Side-chain edits in a minibinder against a DUF4145 domain

A lone tyrosine stands among the charged and polar side chains of a mostly helical site on the target, the DUF4145 domain-containing protein from Nitzschia inconspicua. The binder has 91 residues and meets this site with its second and third helices. All structures and outcomes here are computed, and experiments might show otherwise.

Target: MGGTTSKYSHIANDFELAIRSSKDLEHILETEFGAQGKGLHEKISSIETSLPPDLVRNMRYLATIRNKLVHEHDFNKIPERQKFVAKFEQSTIQLKKAIEDRRRARGVNESSGGCIIC

Starting binder: SKPVEEFNEDELLRAVARLLRRLKPSGPPTVYGSPIRAAEAIVNHLYEKAERYPPDLAKAIQSLGDDILAEGEASEEARDALKAAIRKVLQ

In silico complex, binder last:
Amino acid sequence: MGGTTSKYSHIANDFELAIRSSKDLEHILETEFGAQGKGLHEKISSIETSLPPDLVRNMRYLATIRNKLVHEHDFNKIPERQKFVAKFEQSTIQLKKAIEDRRRARGVNESSGGCIIC
Amino acid sequence: SKPVEEFNEDELLRAVARLLRRLKPSGPPTVYGSPIRAAEAIVNHLYEKAERYPPDLAKAIQSLGDDILAEGEASEEARDALKAAIRKVLQ
Repeated sequence: MGGTTSKYSHIANDFELAIRSSKDLEHILETEFGAQGKGLHEKISSIETSLPPDLVRNMRYLATIRNKLVHEHDFNKIPERQKFVAKFEQSTIQLKKAIEDRRRARGVNESSGGCIIC
Repeated sequence: SKPVEEFNEDELLRAVARLLRRLKPSGPPTVYGSPIRAAEAIVNHLYEKAERYPPDLAKAIQSLGDDILAEGEASEEARDALKAAIRKVLQ
């Protein structure tokens, strides 16, 4: 439950933390949800209806902070690092649950021979 | 035709897109499917092109877009700053 986040909690550099967390979220969205787009915001938008609204909100916050760090000359730290880490941790928990729910739905459909939607 | 002070968030984003295109031909698209899509496109454009626009205007637009993306809506401060920046450019 906390193992992945402990890896991120050891990153002292705010730029590394923000960039790595966004890259990891993008990868998950691409591989597990088929998300498309050049950045995290665009990937979220491509699959937004498949995700809980509060997960979307948290991930957009993270994407915005990362983008400000990368693009704004005078934006050089995460303003509320504890808030950032908490939102990232919550996002990973929510994503793991969403992935599990999708796999369970596929497993029920496959094992029963029935169609959940048909 | 109505004064910018009366614009809501969606109207501000549309006005911004049109204003940026009037200022530079290579400005962002002026038609969007939603406020989030508009904010994405406009902020991405300014990440690359902010130097081509008046700095106060570009900063105000980025602040509004960042608020919409991060929080779901723009702060009153961001809206007021952008309205002032638009008025200055149009006057």

Edits always refer to the binder. Each is made on the best design so far, initially the starting binder, and is carried forward only where stated.

1. Y47S replaces a helix 2 tyrosine that rests against target N67 and H71. For this variant, predicted binding deteriorates sharply. No reliable placement on the target emerges, plausibly because serine cannot supply the ring's reach and broad surface.

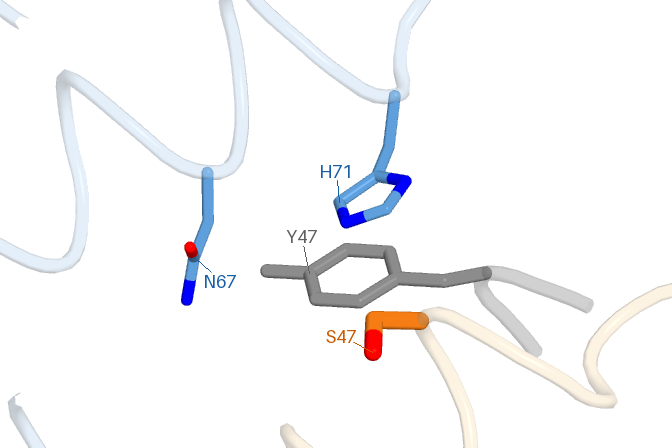
Y47S beside target N67 and H71, with the old side chain gray, the new one orange and target residues blue. These views use one predicted model apiece and draw its polar contacts as dashes; the discussion ignores those that don't recur across predictions.

2. Y47Q is combined with L69D and A70N in helix 3. Binder L69 contacts target H41, A70 contacts target Y61 and T64, and both backbones hydrogen-bond to target R57. Modelled recognition is far poorer, and the pose is uncertain. Polar groups may be costly replacements for nonpolar packing, though no edit is isolated.

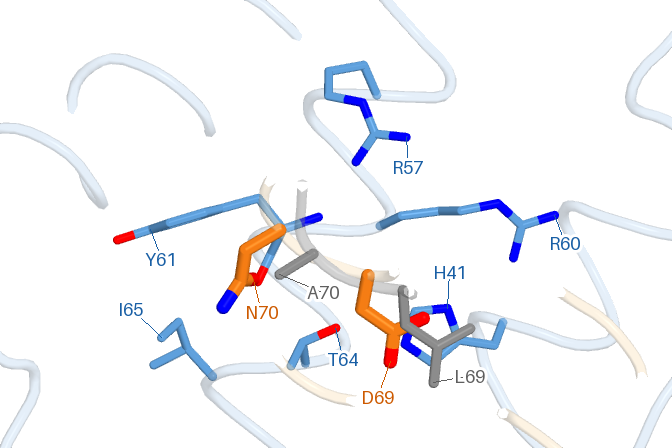
L69D and A70N, laid onto the earlier pose, with target H41, R57, Y61 and T64.

3. Y47T, D66Y and A70W alter the same tyrosine and alanine, plus a helix 3 aspartate that touches target T64 and forms a salt bridge with target K68. This variant seems, by prediction, to bind far less strongly than the best design so far. Its placement is unresolved; the missing ring and the added bulk could both contribute.

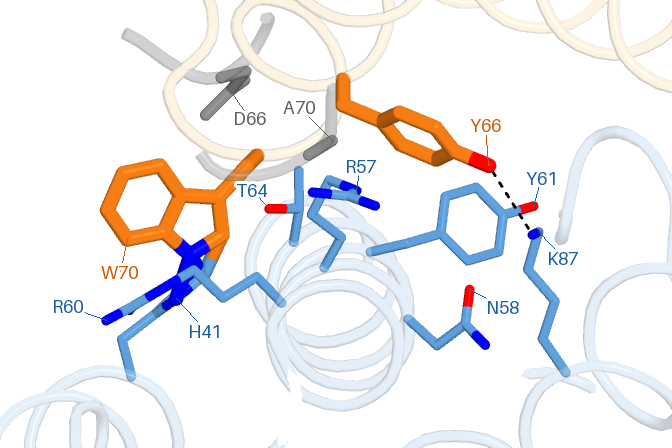
A70W and D66Y with target R57, R60, Y61 and T64.

4. D66N neutralizes that aspartate, which pairs with target K68 but also lies near the negatively charged target E72. The predicted interaction is reinforced. Asparagine keeps the packing against target T64 and K68 and hydrogen-bonds to E72, while the salt bridge and binder L69's backbone bond to target R57 disappear. Turning a repulsion into a hydrogen bond apparently outweighs these losses. D66N is carried forward.

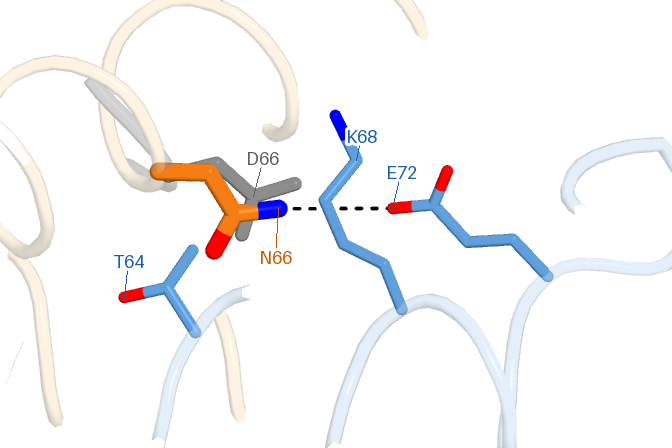
D66N with target T64, K68 and E72.

5. N66L removes the amide that bonds to target E72. The binder is expected to hold on much more loosely than the best design so far. No dependable pose is found, perhaps because leucine, though similar in size, offers the carboxylate no hydrogen bond.

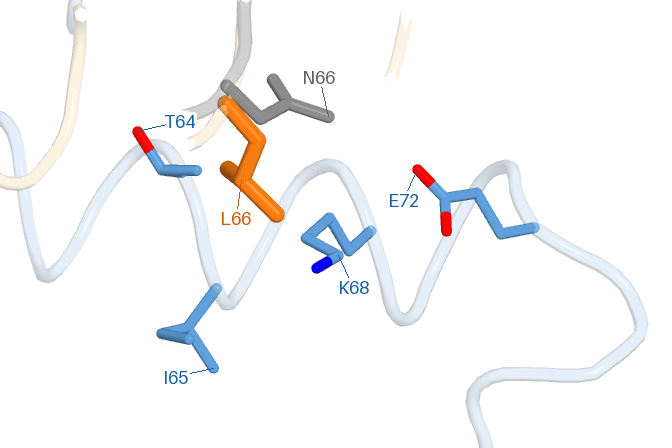
N66L, laid onto the earlier pose, with target T64, K68 and E72.

6. N66H, A70L and E71K change the same amide, the alanine against target Y61 and T64, and a helix 3 glutamate paired with target K83. Predicted affinity is greatly reduced, and the docking is uncertain. Crowding is one possible cause; a positive charge facing the target lysine is another.

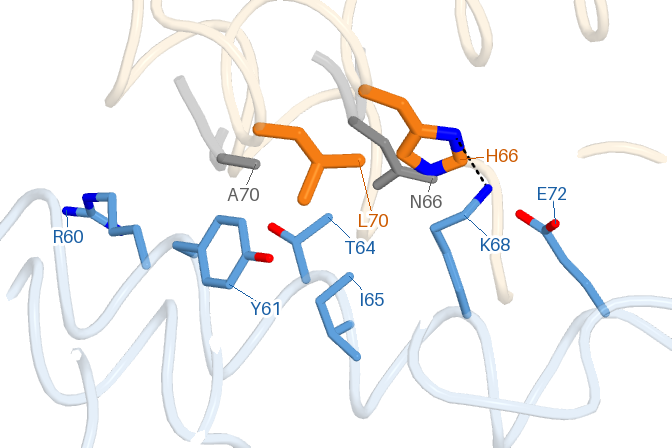
A70L and N66H with target Y61, T64, K68 and E72.

7. R37L and E40Q in helix 2 accompany L69Q, at the leucine touching target H41. Binder R37 hydrogen-bonds to the backbone of target S45; binder E40 contacts target H41, bonds to S45 and pairs with R60, but sits near the like-charged E42. Binding probably deteriorates in the model. L37 only grazes target S45, Q40 keeps its hydrogen bond but loses the salt bridge, and Q69 still meets target H41. The lost polar contacts may matter, but the edits cannot be separated.

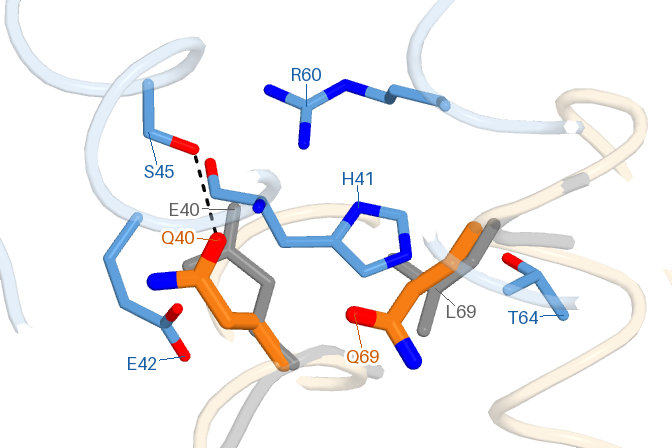
E40Q and L69Q with target H41, E42, S45 and R60.

8. A70V enlarges the alanine lying against target Y61 and T64. Computed recognition is poorer. Valine contacts target R60 and Y61, and binder E71 gains a salt bridge with target R57. However, binder N66 loses target K68 and E72, and binder R37 loses its bond to target S45. The branched side chain seems to shift the binder enough to disturb contacts elsewhere.

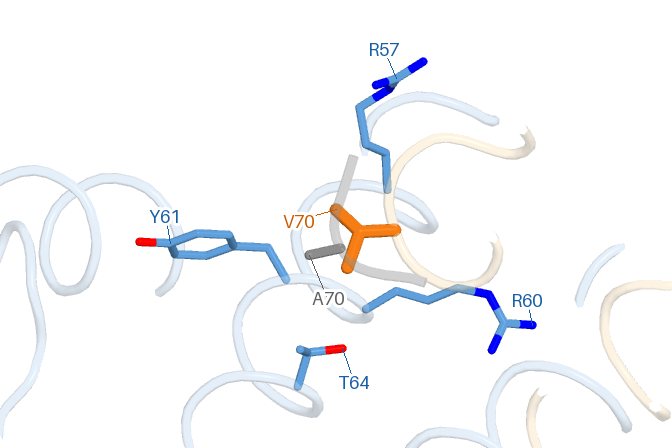
A70V with target R57, R60, Y61 and T64.

9. E40P, N44Q and L69F replace the glutamate paired with target R60, a helix 2 asparagine bonded to target E42, and the leucine against target H41. The variant is predicted to bind far less strongly than the best design so far, with no trustworthy pose. Proline may distort helix 2, although either larger side chain could also interfere.

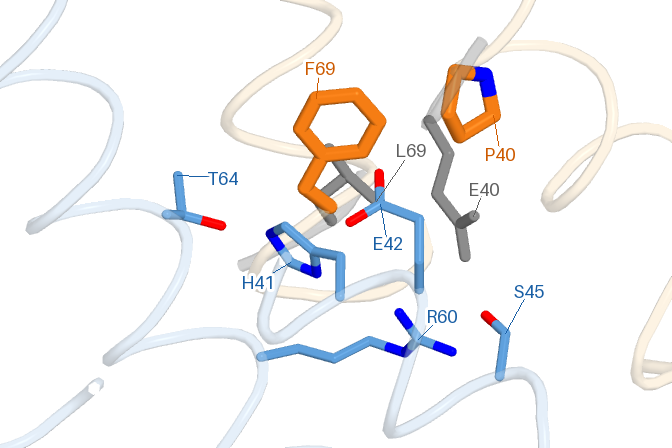
L69F and E40P, laid onto the earlier pose, with target H41, E42, S45 and R60.

10. E40H alone replaces the glutamate linked to target S45 and R60. The predicted strength of the interaction is essentially undisturbed. Histidine gives up both links and lies against target H41 and E42. Binder Y47 gains a hydrogen bond to target E72, while binder L69 reaches target T64 and regains its backbone bond to R57. These gains, with relief of the repulsion from target E42, may balance the losses. The edit is not kept.

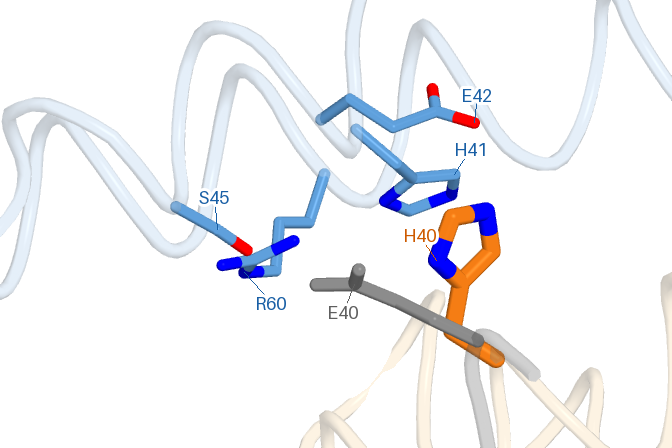
E40H with target H41, E42, S45 and R60.

11. Y47G, L69Q and A70Y alter residues contacting target N67, H71 and E72, target H41, and target Y61 and T64, respectively. The modelled hold is much looser than that of the best design so far, and the binder cannot be placed reliably. Glycine removes a side chain and tends to destabilize helices, while tyrosine may overfill the alanine's space.

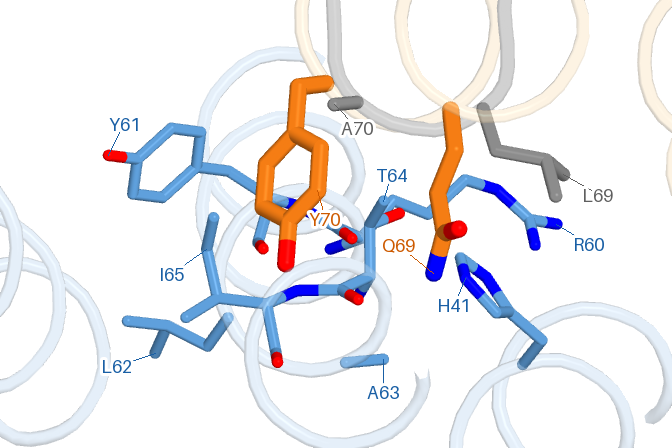
A70Y and L69Q, laid onto the earlier pose, with target H41, Y61 and T64.

12. N66Q lengthens the amide bonded to target E72 by one methylene. Computed affinity falls steeply. Glutamine still touches target T64 and K68, and binder L69 recovers its backbone bond to target R57, but position 66 no longer bonds to E72. A neutral amide evidently needs the right reach as well.

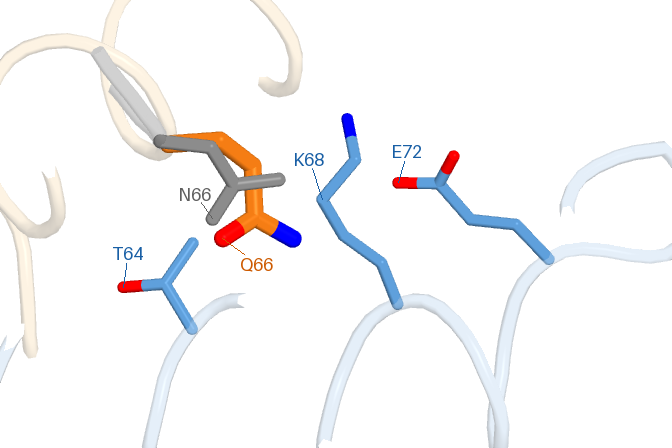
N66Q with target T64, K68 and E72.

13. Y47N, at the tyrosine spanning target N67, H71 and E72, comes with A41S and K49E, at helix 2 positions without lasting target contacts. Predicted binding deteriorates markedly. N47 retains only target H71, and the other two positions remain uninvolved. Loss of the ring is the likeliest cause, consistent with design 1.

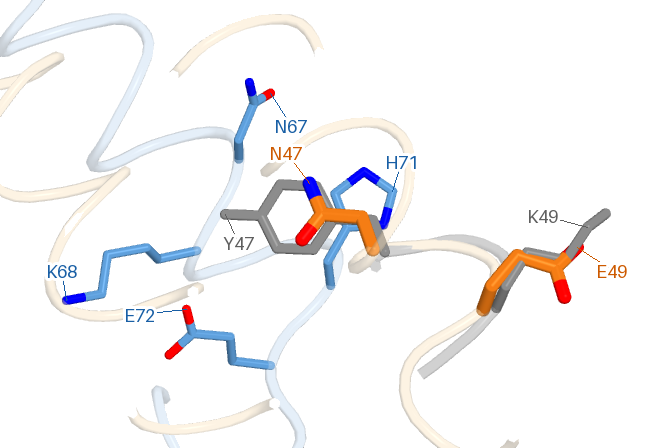
Y47N and K49E with target N67, K68, H71 and E72.

14. A70Y, now alone, replaces the methyl group against target Y61 and T64. Predicted recognition is far poorer, with no settled pose. Together with the smaller loss for valine, this suggests very little spare room here.

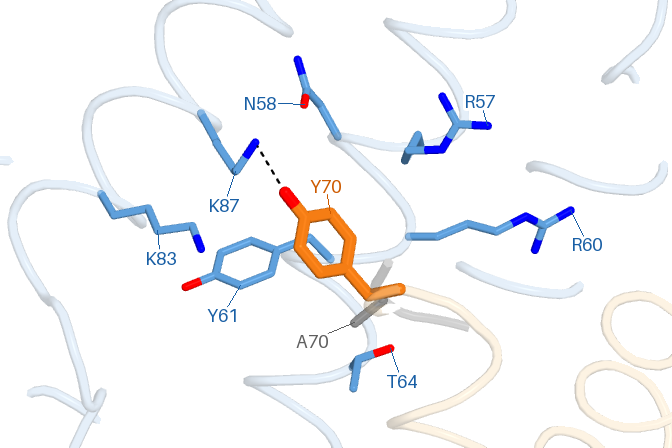
A70Y with target R57, R60, Y61 and T64.

15. E40S, N44H and Y47T change successive turns of helix 2, which contact target R60, E42 and H71, among others. In the model, the variant appears to bind much less strongly than the best design so far. Its position is uncertain; losing the tyrosine might suffice, but the other edits could contribute.

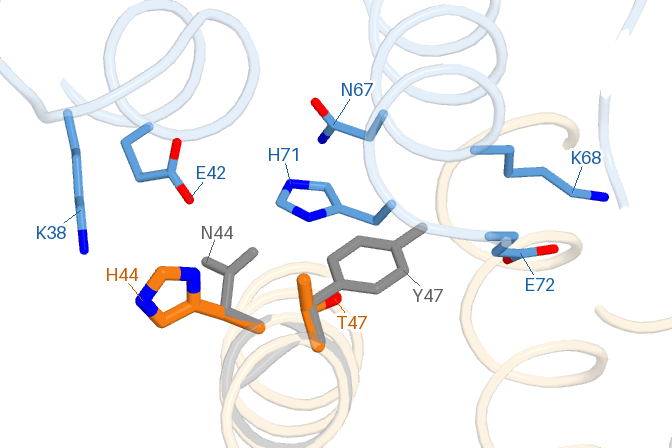
Y47T and N44H, laid onto the earlier pose, with target E42, N67, H71 and E72.

16. E40D, N66E and A70E alter the glutamate paired with target R60, the asparagine bonded to target E72 and the alanine beside target Y61. The computed interaction is severely undermined, and no credible pose remains. Renewed repulsion from target E72 and a bulky charge at position 70 are plausible causes.

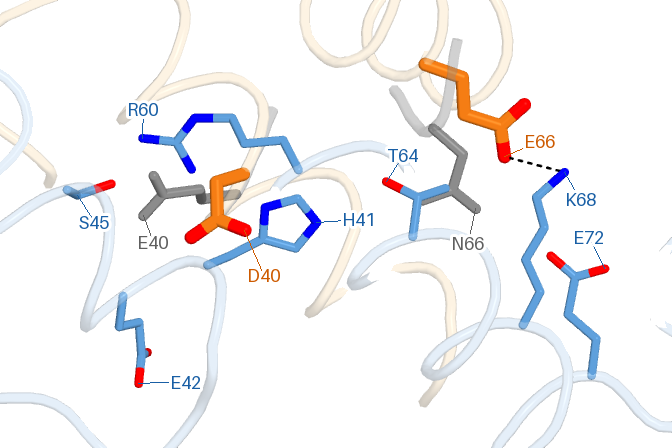
E40D and N66E with target E42, R60, K68 and E72.

17. L69Y replaces the leucine resting on target H41. The binder is predicted to hold on far more loosely than the best design so far. Its placement is doubtful, possibly because the longer, rigid ring does not fit there.

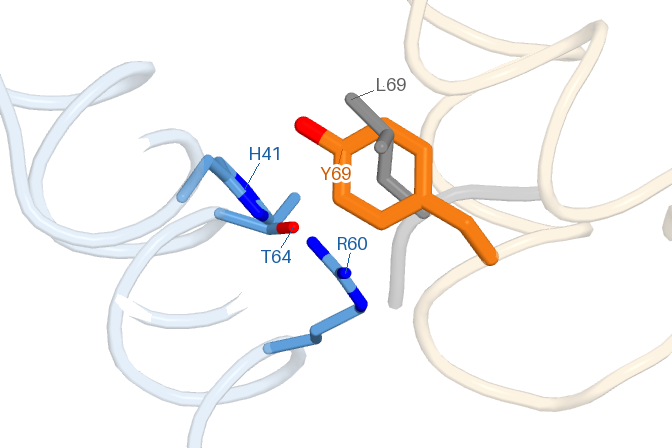
L69Y with target H41, R60 and T64.

18. R52E, Q62L and D80E, in helices 2, 3 and 4, change residues that make no persistent target contact. Predicted affinity improves. L62 brushes target E72, the two glutamates form no stable target contacts, and binder Y47 gains a hydrogen bond to target E72. That bond also appears in design 10 without a net gain, so the contacts do not fully explain the result, and no single edit can be credited. All three are kept.

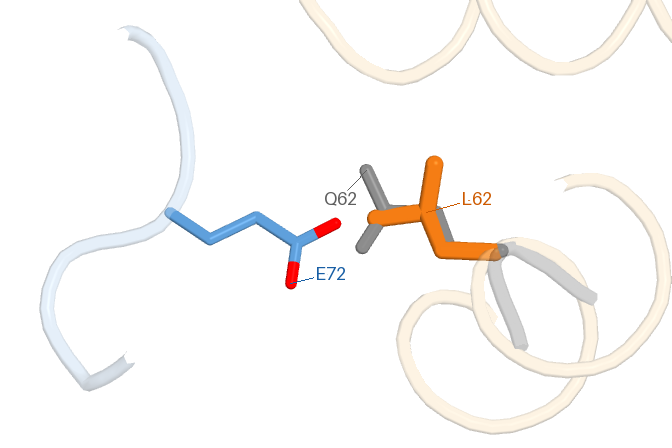
Q62L with target E72.

The best design overall is design 18, carrying R52E, Q62L, D66N and D80E. It is predicted to bind far better than the starting binder, with a confidently modelled interface.

Final binder: SKPVEEFNEDELLRAVARLLRRLKPSGPPTVYGSPIRAAEAIVNHLYEKAEEYPPDLAKAILSLGNDILAEGEASEEAREALKAAIRKVLQ

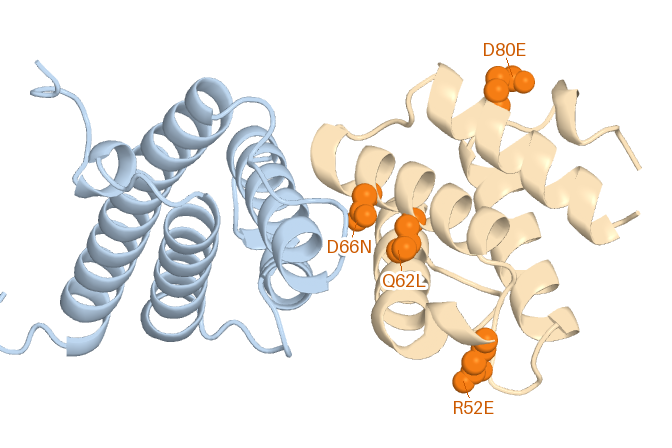
The final complex, with the target pale blue, the binder pale orange and side chains that differ from the start as orange spheres.

Against this target, the predictions favor a tyrosine at binder position 47, spanning target N67, H71 and E72, and an asparagine at 66, with both hydrogen-bonding to E72. They favor a small alanine at 70 against target Y61 and T64, and leucine at 69 against target H41. Along helix 2, binder I36 contacts target R60, R37 bonds to target S45 and N44 to target E42, though none is tested alone. Position 40 accepts either glutamate or histidine, so its salt bridge appears dispensable. The predictions argue against a small side chain at 47, an acidic, greasy or longer one at 66, tyrosine at 69 and added bulk at 70.